# How does a nanobody meet a Methylophaga AIG2-like protein?

One glutamate, in a loop of the target, forms salt bridges with three side chains of the starting nanobody, and several tyrosines lie around it. The target is the gamma-glutamylcyclotransferase AIG2-like domain-containing protein from Methylophaga. All structures and binding effects here come from computation, not experiment.

Target sequence: MTEQNTYLFVYGTLMKDTNHSMAQLLTKHSEFICRASMQGQLYLIDYYPGAILSESKDDIVYGELYKLSNASWVLSQLDDYEECSSSFPEPHEYQRQLITIQTHAADFSLTLAWAYLYQYPLNNKPRIKNGQFEVRYTDTK

Starting nanobody: QLQLVESGGGLVQAGGSMRLSCAASRNITIYKMGWHRQAPGKQRELVAKIHDSYTVYADSVKGRFTISRDNTKNTVYLQMNSLKVEDTAVYYCAARDMVEGGRYWGQGTQVTVSS

In silico complex, binder last:
Amino acid sequence: MTEQNTYLFVYGTLMKDTNHSMAQLLTKHSEFICRASMQGQLYLIDYYPGAILSESKDDIVYGELYKLSNASWVLSQLDDYEECSSSFPEPHEYQRQLITIQTHAADFSLTLAWAYLYQYPLNNKPRIKNGQFEVRYTDTK
Amino acid sequence: QLQLVESGGGLVQAGGSMRLSCAASRNITIYKMGWHRQAPGKQRELVAKIHDSYTVYADSVKGRFTISRDNTKNTVYLQMNSLKVEDTAVYYCAARDMVEGGRYWGQGTQVTVSS
Repeated sequence: MTEQNTYLFVYGTLMKDTNHSMAQLLTKHSEFICRASMQGQLYLIDYYPGAILSESKDDIVYGELYKLSNASWVLSQLDDYEECSSSFPEPHEYQRQLITIQTHAADFSLTLAWAYLYQYPLNNKPRIKNGQFEVRYTDTK
Repeated sequence: QLQLVESGGGLVQAGGSMRLSCAASRNITIYKMGWHRQAPGKQRELVAKIHDSYTVYADSVKGRFTISRDNTKNTVYLQMNSLKVEDTAVYYCAARDMVEGGRYWGQGTQVTVSS
């Protein structure tokens, strides 16, 4: 795997069906490849999701795989939005990591992709057990 | 749509204290709130942010500044103690919409720390 990895896995508000401004940035600067998944657990933090890796094969987080056309620039924009670049004080809520992704194309292949993984404590955060984030949980009262 | 209005800035002697307020036009519970500052000729930098029970501070202000919020008043505060000349800047309240990705800024309030 090279420093030029151009794949991004998204599992939350950055997915195609959202009206998120960073999802619009992805639409301009990437190609949707396929639906995909990671081996992990998904939590509802507030009105947005956070995923962590899991060693259990039963733990699945569903999302979308993108190929970035301007990867260095796009990732820098996402890092700034997530406030996890080196110019932001730690601890960072998310850390961008290169992880193994199962594609849900016909061949069900494995690939490496960037993903934003959650780093804050998950005490009292509800788990989204089916591993699928739903945008309609974005309403607050 | 979300409007943020800072207040409480002004002139203060080094070693002094000052409290900034940021009044929001809407319920702030769904936003990540923070304070940034911009000194003359420098880039805007994060000073403090608050999300749920977590606070994060720039190293330069740890132990001296405290961010807090009052959701019933839709207001975020920055308590600044032991002020230094280096803290002189325009301070901006910021909100991040984690659902729609919007980023909202106040117009800023000047803090000037004199020696």

Numbering is sequential along each chain and follows no antibody scheme. Each variant changes the current lead, initially the starting nanobody, and is compared with it. Residues are the binder's unless marked as the target's.

## Variant 1

What follows from M to E at position 98 and G to E at position 102?

Prediction: The effect on binding is positive, and both CDR3 changes are carried forward. M98 rests against target Y48 and Y81. E98 lies against target Y47 and Y48, hydrogen-bonding to target Y81 and, through its backbone, Y47. Position 102 only grazes target S21 either way. A polar group may suit these tyrosines, though neither change is tested alone.

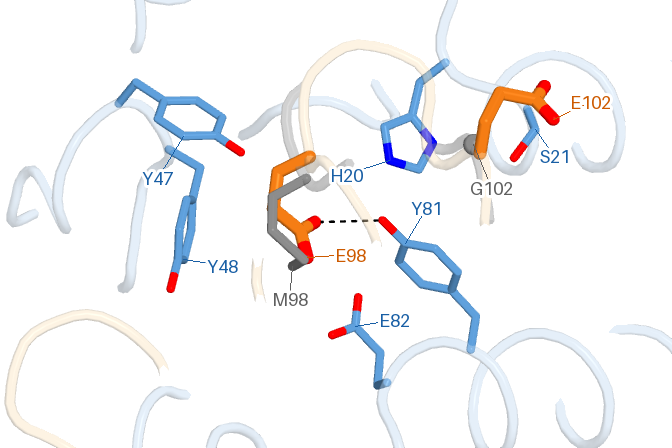
M to E at position 98 and G to E at position 102 (old gray, new orange), with target S21, Y47, Y48 and Y81 (blue). Only one of the repeated predictions is pictured each time, with dashes for its possible hydrogen bonds; the text follows the consensus of the predictions, so the two can differ.

## Variant 2

What about Y to W at position 57, A to V at position 58 and E to Q at position 100?

Prediction: These changes are strongly deleterious. Positions 57 and 58 still skim target P89, and position 100 keeps its backbone bond to target S21. A hydrogen bond to target Y48 passes from H51 to K32, and Y54 leaves target K125, which hardly explains so large a drop.

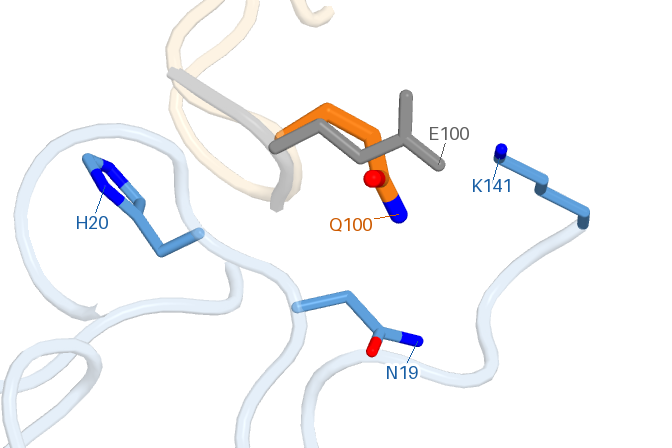
E to Q at position 100, with target N19, H20 and K141.

## Variant 3

How do T to K at position 29 and R to W at position 96 fare?

Prediction: The pair is expected to weaken binding greatly. Position 29 stays peripheral. W96 still touches target Y81 but lacks arginine's bond to that residue's backbone and its salt bridge with target E83, a plausible cause.

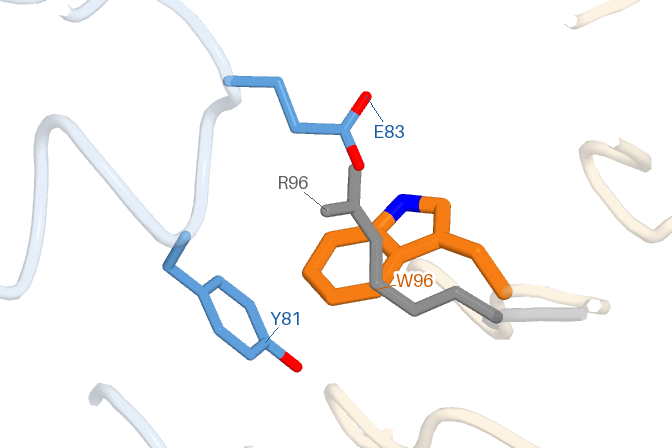
R to W at position 96, with target Y81 and E83.

## Variant 4

What happens with K to Y at position 49 and E to Y at position 100?

Prediction: The effect is strongly negative. In the current lead, K49 pairs with target E83 and the E100 backbone bonds to target S21. Losing the charge pair may matter, but the variant cannot be placed reliably on the target.

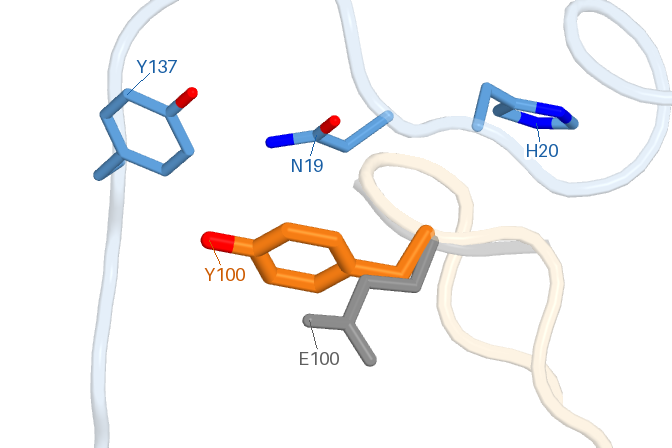
E to Y at position 100, with target N19, H20 and Y137.

## Variant 5

What comes of I to Q at position 30, R to M at position 96 and E to N at position 98?

Prediction: Modelled binding is much weaker. Positions 30 and 98 lose their backbone bonds to target Y47, with N98 bonding to target H20 instead. Hydrogen bonds to target Y81 also go, and uncharged M96 cannot pair with target E83. These polar losses may add up.

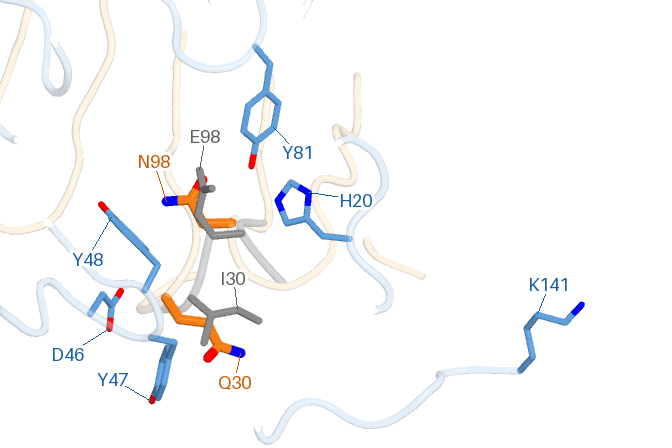
E to N at position 98 and I to Q at position 30, with target H20, Y47 and Y81.

## Variant 6

What do Y to F at position 57 and V to L at position 99 do?

Prediction: Together they are neutral, and the current lead stays. L99 meets target Y47 and T138 as valine does, while position 57 still only brushes target P89. Both changes are chemically conservative.

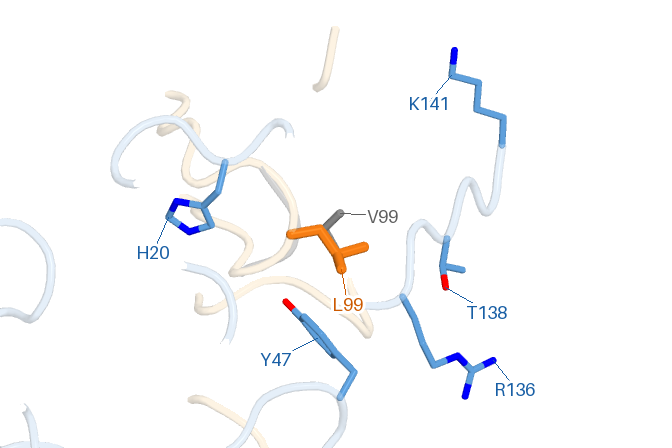
V to L at position 99, with target Y47 and T138.

## Variant 7

How about K to V at position 49, E to W at position 98 and V to E at position 99?

Prediction: The combination is highly deleterious. No dependable bound structure emerges. The changes remove the lysine paired with target E83, add bulk beside target Y48 and put charge where valine meets target Y47 and T138. Any of these could contribute.

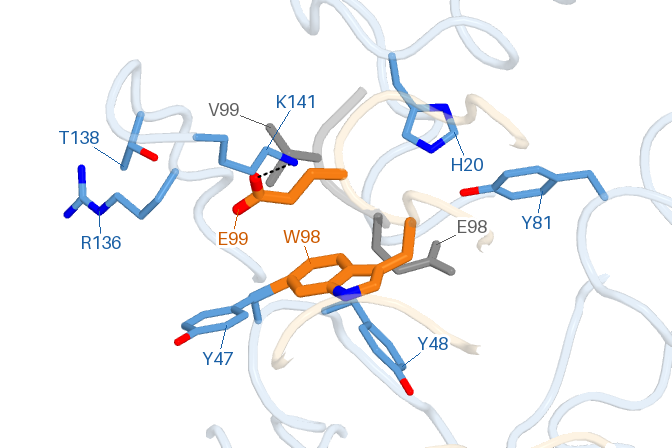
E to W at position 98 and V to E at position 99, with target Y47, Y48 and T138.

## Variant 8

What happens with T to G at position 29, I to P at position 30 and G to Y at position 101?

Prediction: The changes are expected to strengthen binding, and all three enter the current lead. G101 offers only a backbone bond to target S21. Y101 keeps it, hydrogen-bonds to target T13 and nestles among target L14, H20, M22 and Y81. In CDR1, P30 retains target Y47 and adds target K141, while position 29 stays marginal.

Meanwhile, E98 trades its bond to target Y81 for a backbone bond to target T13, and E100 loses its bond to target S21. Burying an aromatic ring plausibly outweighs the losses, but its share is not isolated.

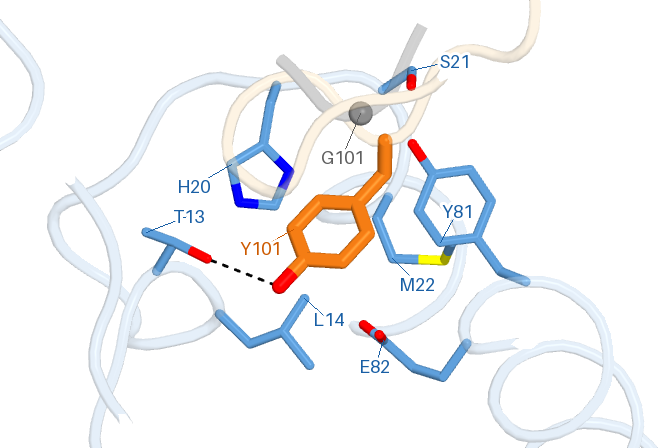
G to Y at position 101, with target T13, L14, H20, M22 and Y81.

## Variant 9

What follows from Y to F at position 54 and Y to S at position 101?

Prediction: There is a large negative effect. The new contacts are too uncertain to read. Phenylalanine lacks the hydroxyl available for Y54's bond to the target P121 backbone, and serine probably cannot fill the space beside target L14 and M22.

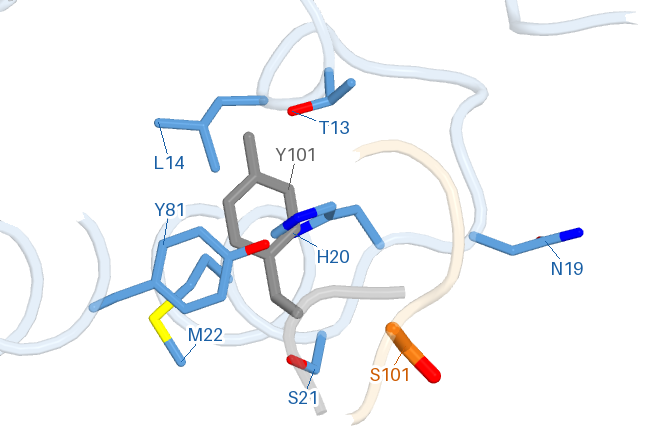
Y to S at position 101, with target L14, H20 and M22.

## Variant 10

How do D to W at position 97 and E to L at position 98 fare?

Prediction: Computed binding weakens sharply. In the current lead, these positions make backbone bonds to target Y81, T13 and Y47. Hydrophobic replacements might distort this stretch of CDR3, but there is no trustworthy complex to check.

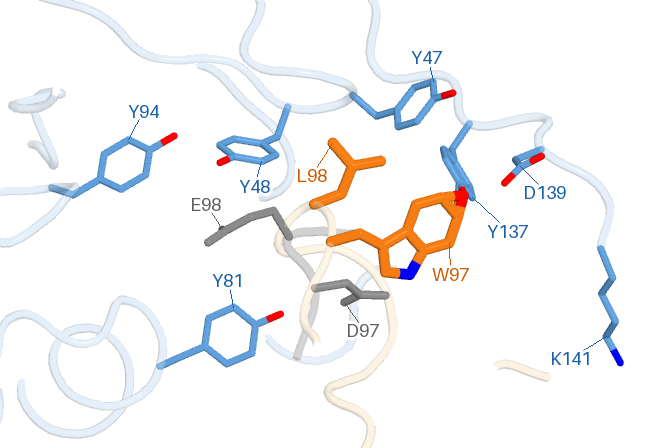
D to W at position 97 and E to L at position 98, with target Y47, Y48 and Y81.

## Variant 11

What about K to N at position 32, A to F at position 58 and E to S at position 98?

Prediction: The set is strongly deleterious. Its placement on the target is unresolved. K32 and E98 both lean on target Y48, and K32 pairs with target E93, contacts that shorter, neutral residues may miss. Position 58 starts with little contact.

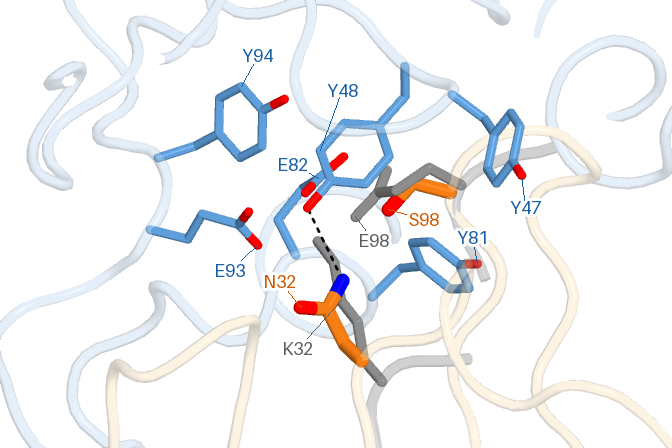
K to N at position 32 and E to S at position 98, with target Y48 and E93.

## Variant 12

What comes of Y to I at position 54 and R to L at position 96?

Prediction: Binding is expected to be far weaker. I54 keeps target Y120 but loses target P121. L96 touches target Y81 without the hydrogen bond, and the salt bridge to target E83 disappears. Hydrophobic contact alone seems a poor substitute.

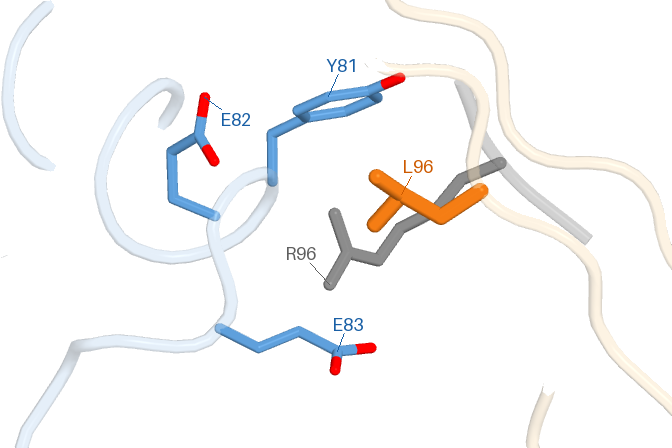
R to L at position 96, with target Y81, E82 and E83.

## Variant 13

What do D to N at position 97 and E to K at position 98 do?

Prediction: Their effect is strongly negative. N97 preserves the backbone bond to target Y81. Whereas E98 sits near the like charges of target E82 and E93, K98 gains a salt bridge to target E82 and a hydrogen bond to target Y94. Bonds to target Y47 and S21 go, but the contacts do not clearly explain the result.

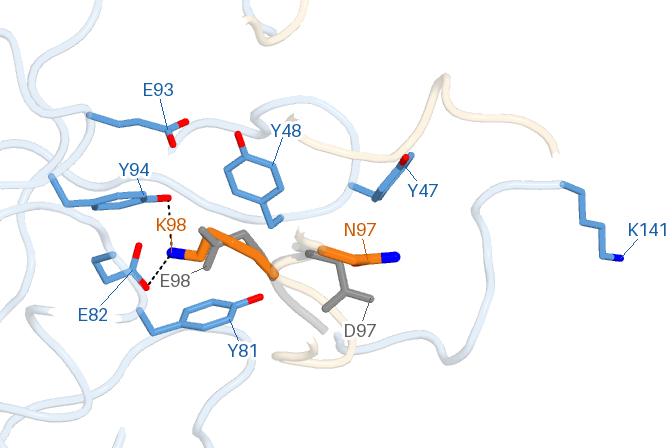
D to N at position 97 and E to K at position 98, with target Y81, E82 and Y94.

## Variant 14

How about P to N at position 30, Y to V at position 54 and Y to S at position 101?

Prediction: Modelled binding falls steeply. N30 loses target K141, and V54 loses target P121. S101 still reaches target H20, S21 and Y81, but not target T13, L14 or M22. The shrunken contact surface is a likely reason.

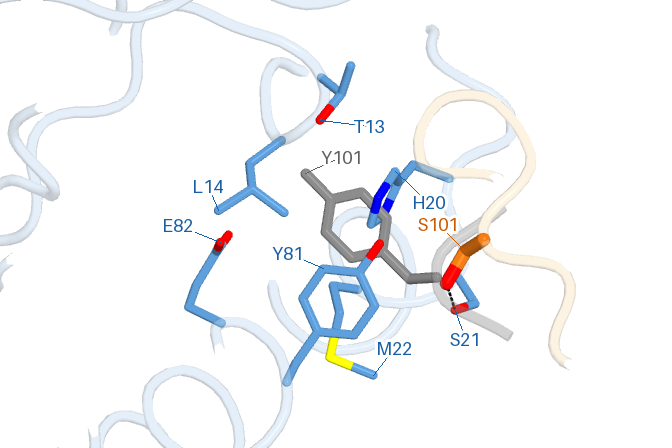
Y to S at position 101, with target T13, L14, S21 and M22.

## Variant 15

What follows from D to N at position 97, E to R at position 98 and R to Y at position 103?

Prediction: The trio is highly deleterious. No reliable binding geometry is found. Tyrosine cannot reproduce R103's salt bridge with target E83, and altered charges at positions 97 and 98 may also unsettle the loop.

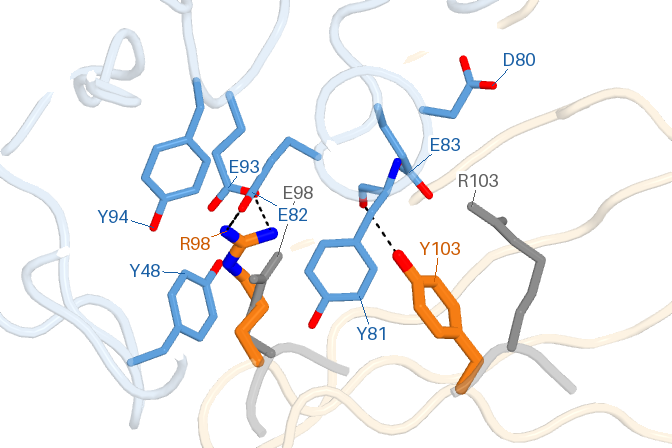
E to R at position 98 and R to Y at position 103, with target Y81, E82 and E83.

## Variant 16

What happens with P to I at position 30 and E to K at position 98?

Prediction: The effect is large and negative. I30 keeps target Y47 but loses target K141, while K98 again replaces a like-charge contact with a salt bridge to target E82. That bridge appears insufficient, although lysine is never tested alone.

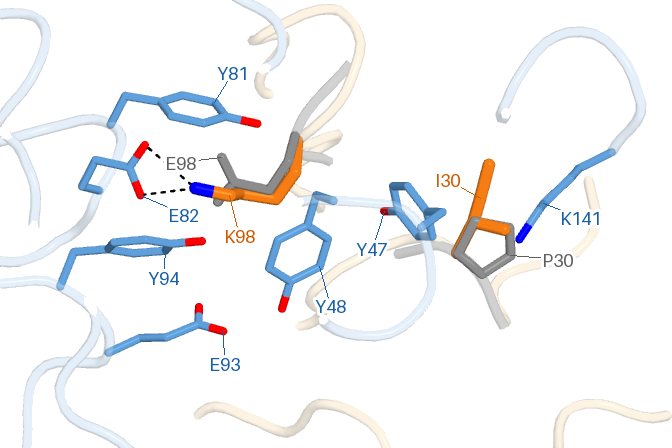
P to I at position 30 and E to K at position 98, with target Y47, E82 and K141.

## Variant 17

How do Y to L at position 57 and V to R at position 99 fare?

Prediction: They are expected to weaken binding. Position 57 stays peripheral, and R99 retains valine's contacts with target Y47 and T138. Nearby, bonds to target Y47 and T13 give way to bonds to target H20 and E82, suggesting a less favorable CDR3 fit.

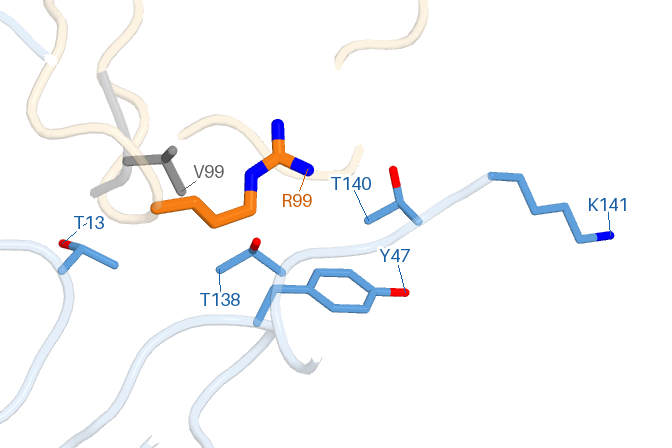
V to R at position 99, with target T13, Y47 and T138.

## Variant 18

What comes of H to V at position 51, D to S at position 52 and Y to F at position 57?

Prediction: These CDR2 changes are beneficial, and all are kept. V51 exchanges histidine's contacts with target Y48 for nonpolar contact with target Y120. S52 holds target K125 by a hydrogen bond instead of a salt bridge, and F57 remains marginal. K32 gains a salt bridge to target E82, while P30 and E98 lose backbone bonds to target Y47. The interface may settle better overall, with no single change clearly responsible.

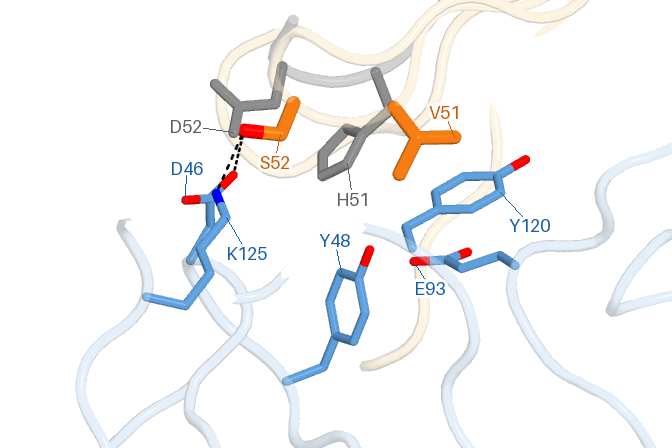
H to V at position 51 and D to S at position 52, with target Y48, Y120 and K125.

## What does this target want from a binder?

The best design is variant 18, which also carries the changes from variants 1 and 8. Its interface is confidently modelled, and its predicted binding is far better than the starting nanobody's.

Final sequence: QLQLVESGGGLVQAGGSMRLSCAASRNIGPYKMGWHRQAPGKQRELVAKIVSSYTVFADSVKGRFTISRDNTKNTVYLQMNSLKVEDTAVYYCAARDEVEYERYWGQGTQVTVSS

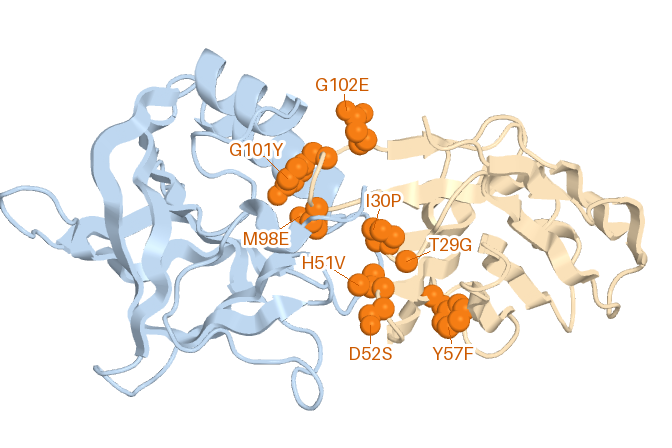
The final complex, with the target pale blue, the binder pale orange and side chains that differ from the start as orange spheres.

The predictions favor positive side chains facing the target's acidic patch: K49, R96 and R103 at target E83, and K32 at target E82 and E93. They also favor tyrosine at position 101, among target L14, H20, M22 and Y81, and at position 54, against target Y120 and P121. Nonpolar P30, L46, V51, V56 and V99 complete the packing, with small, polar S52 at target K125.

In CDR3, the predictions favor keeping D97 and E98, whose backbones bond to the target, despite nearby negative charge. They disfavor variants that remove the basic anchors, shrink either tyrosine, put a positive or bulky hydrophobic residue at position 98, or charge position 99. Because the changes always come in groups, each of these preferences remains an inference.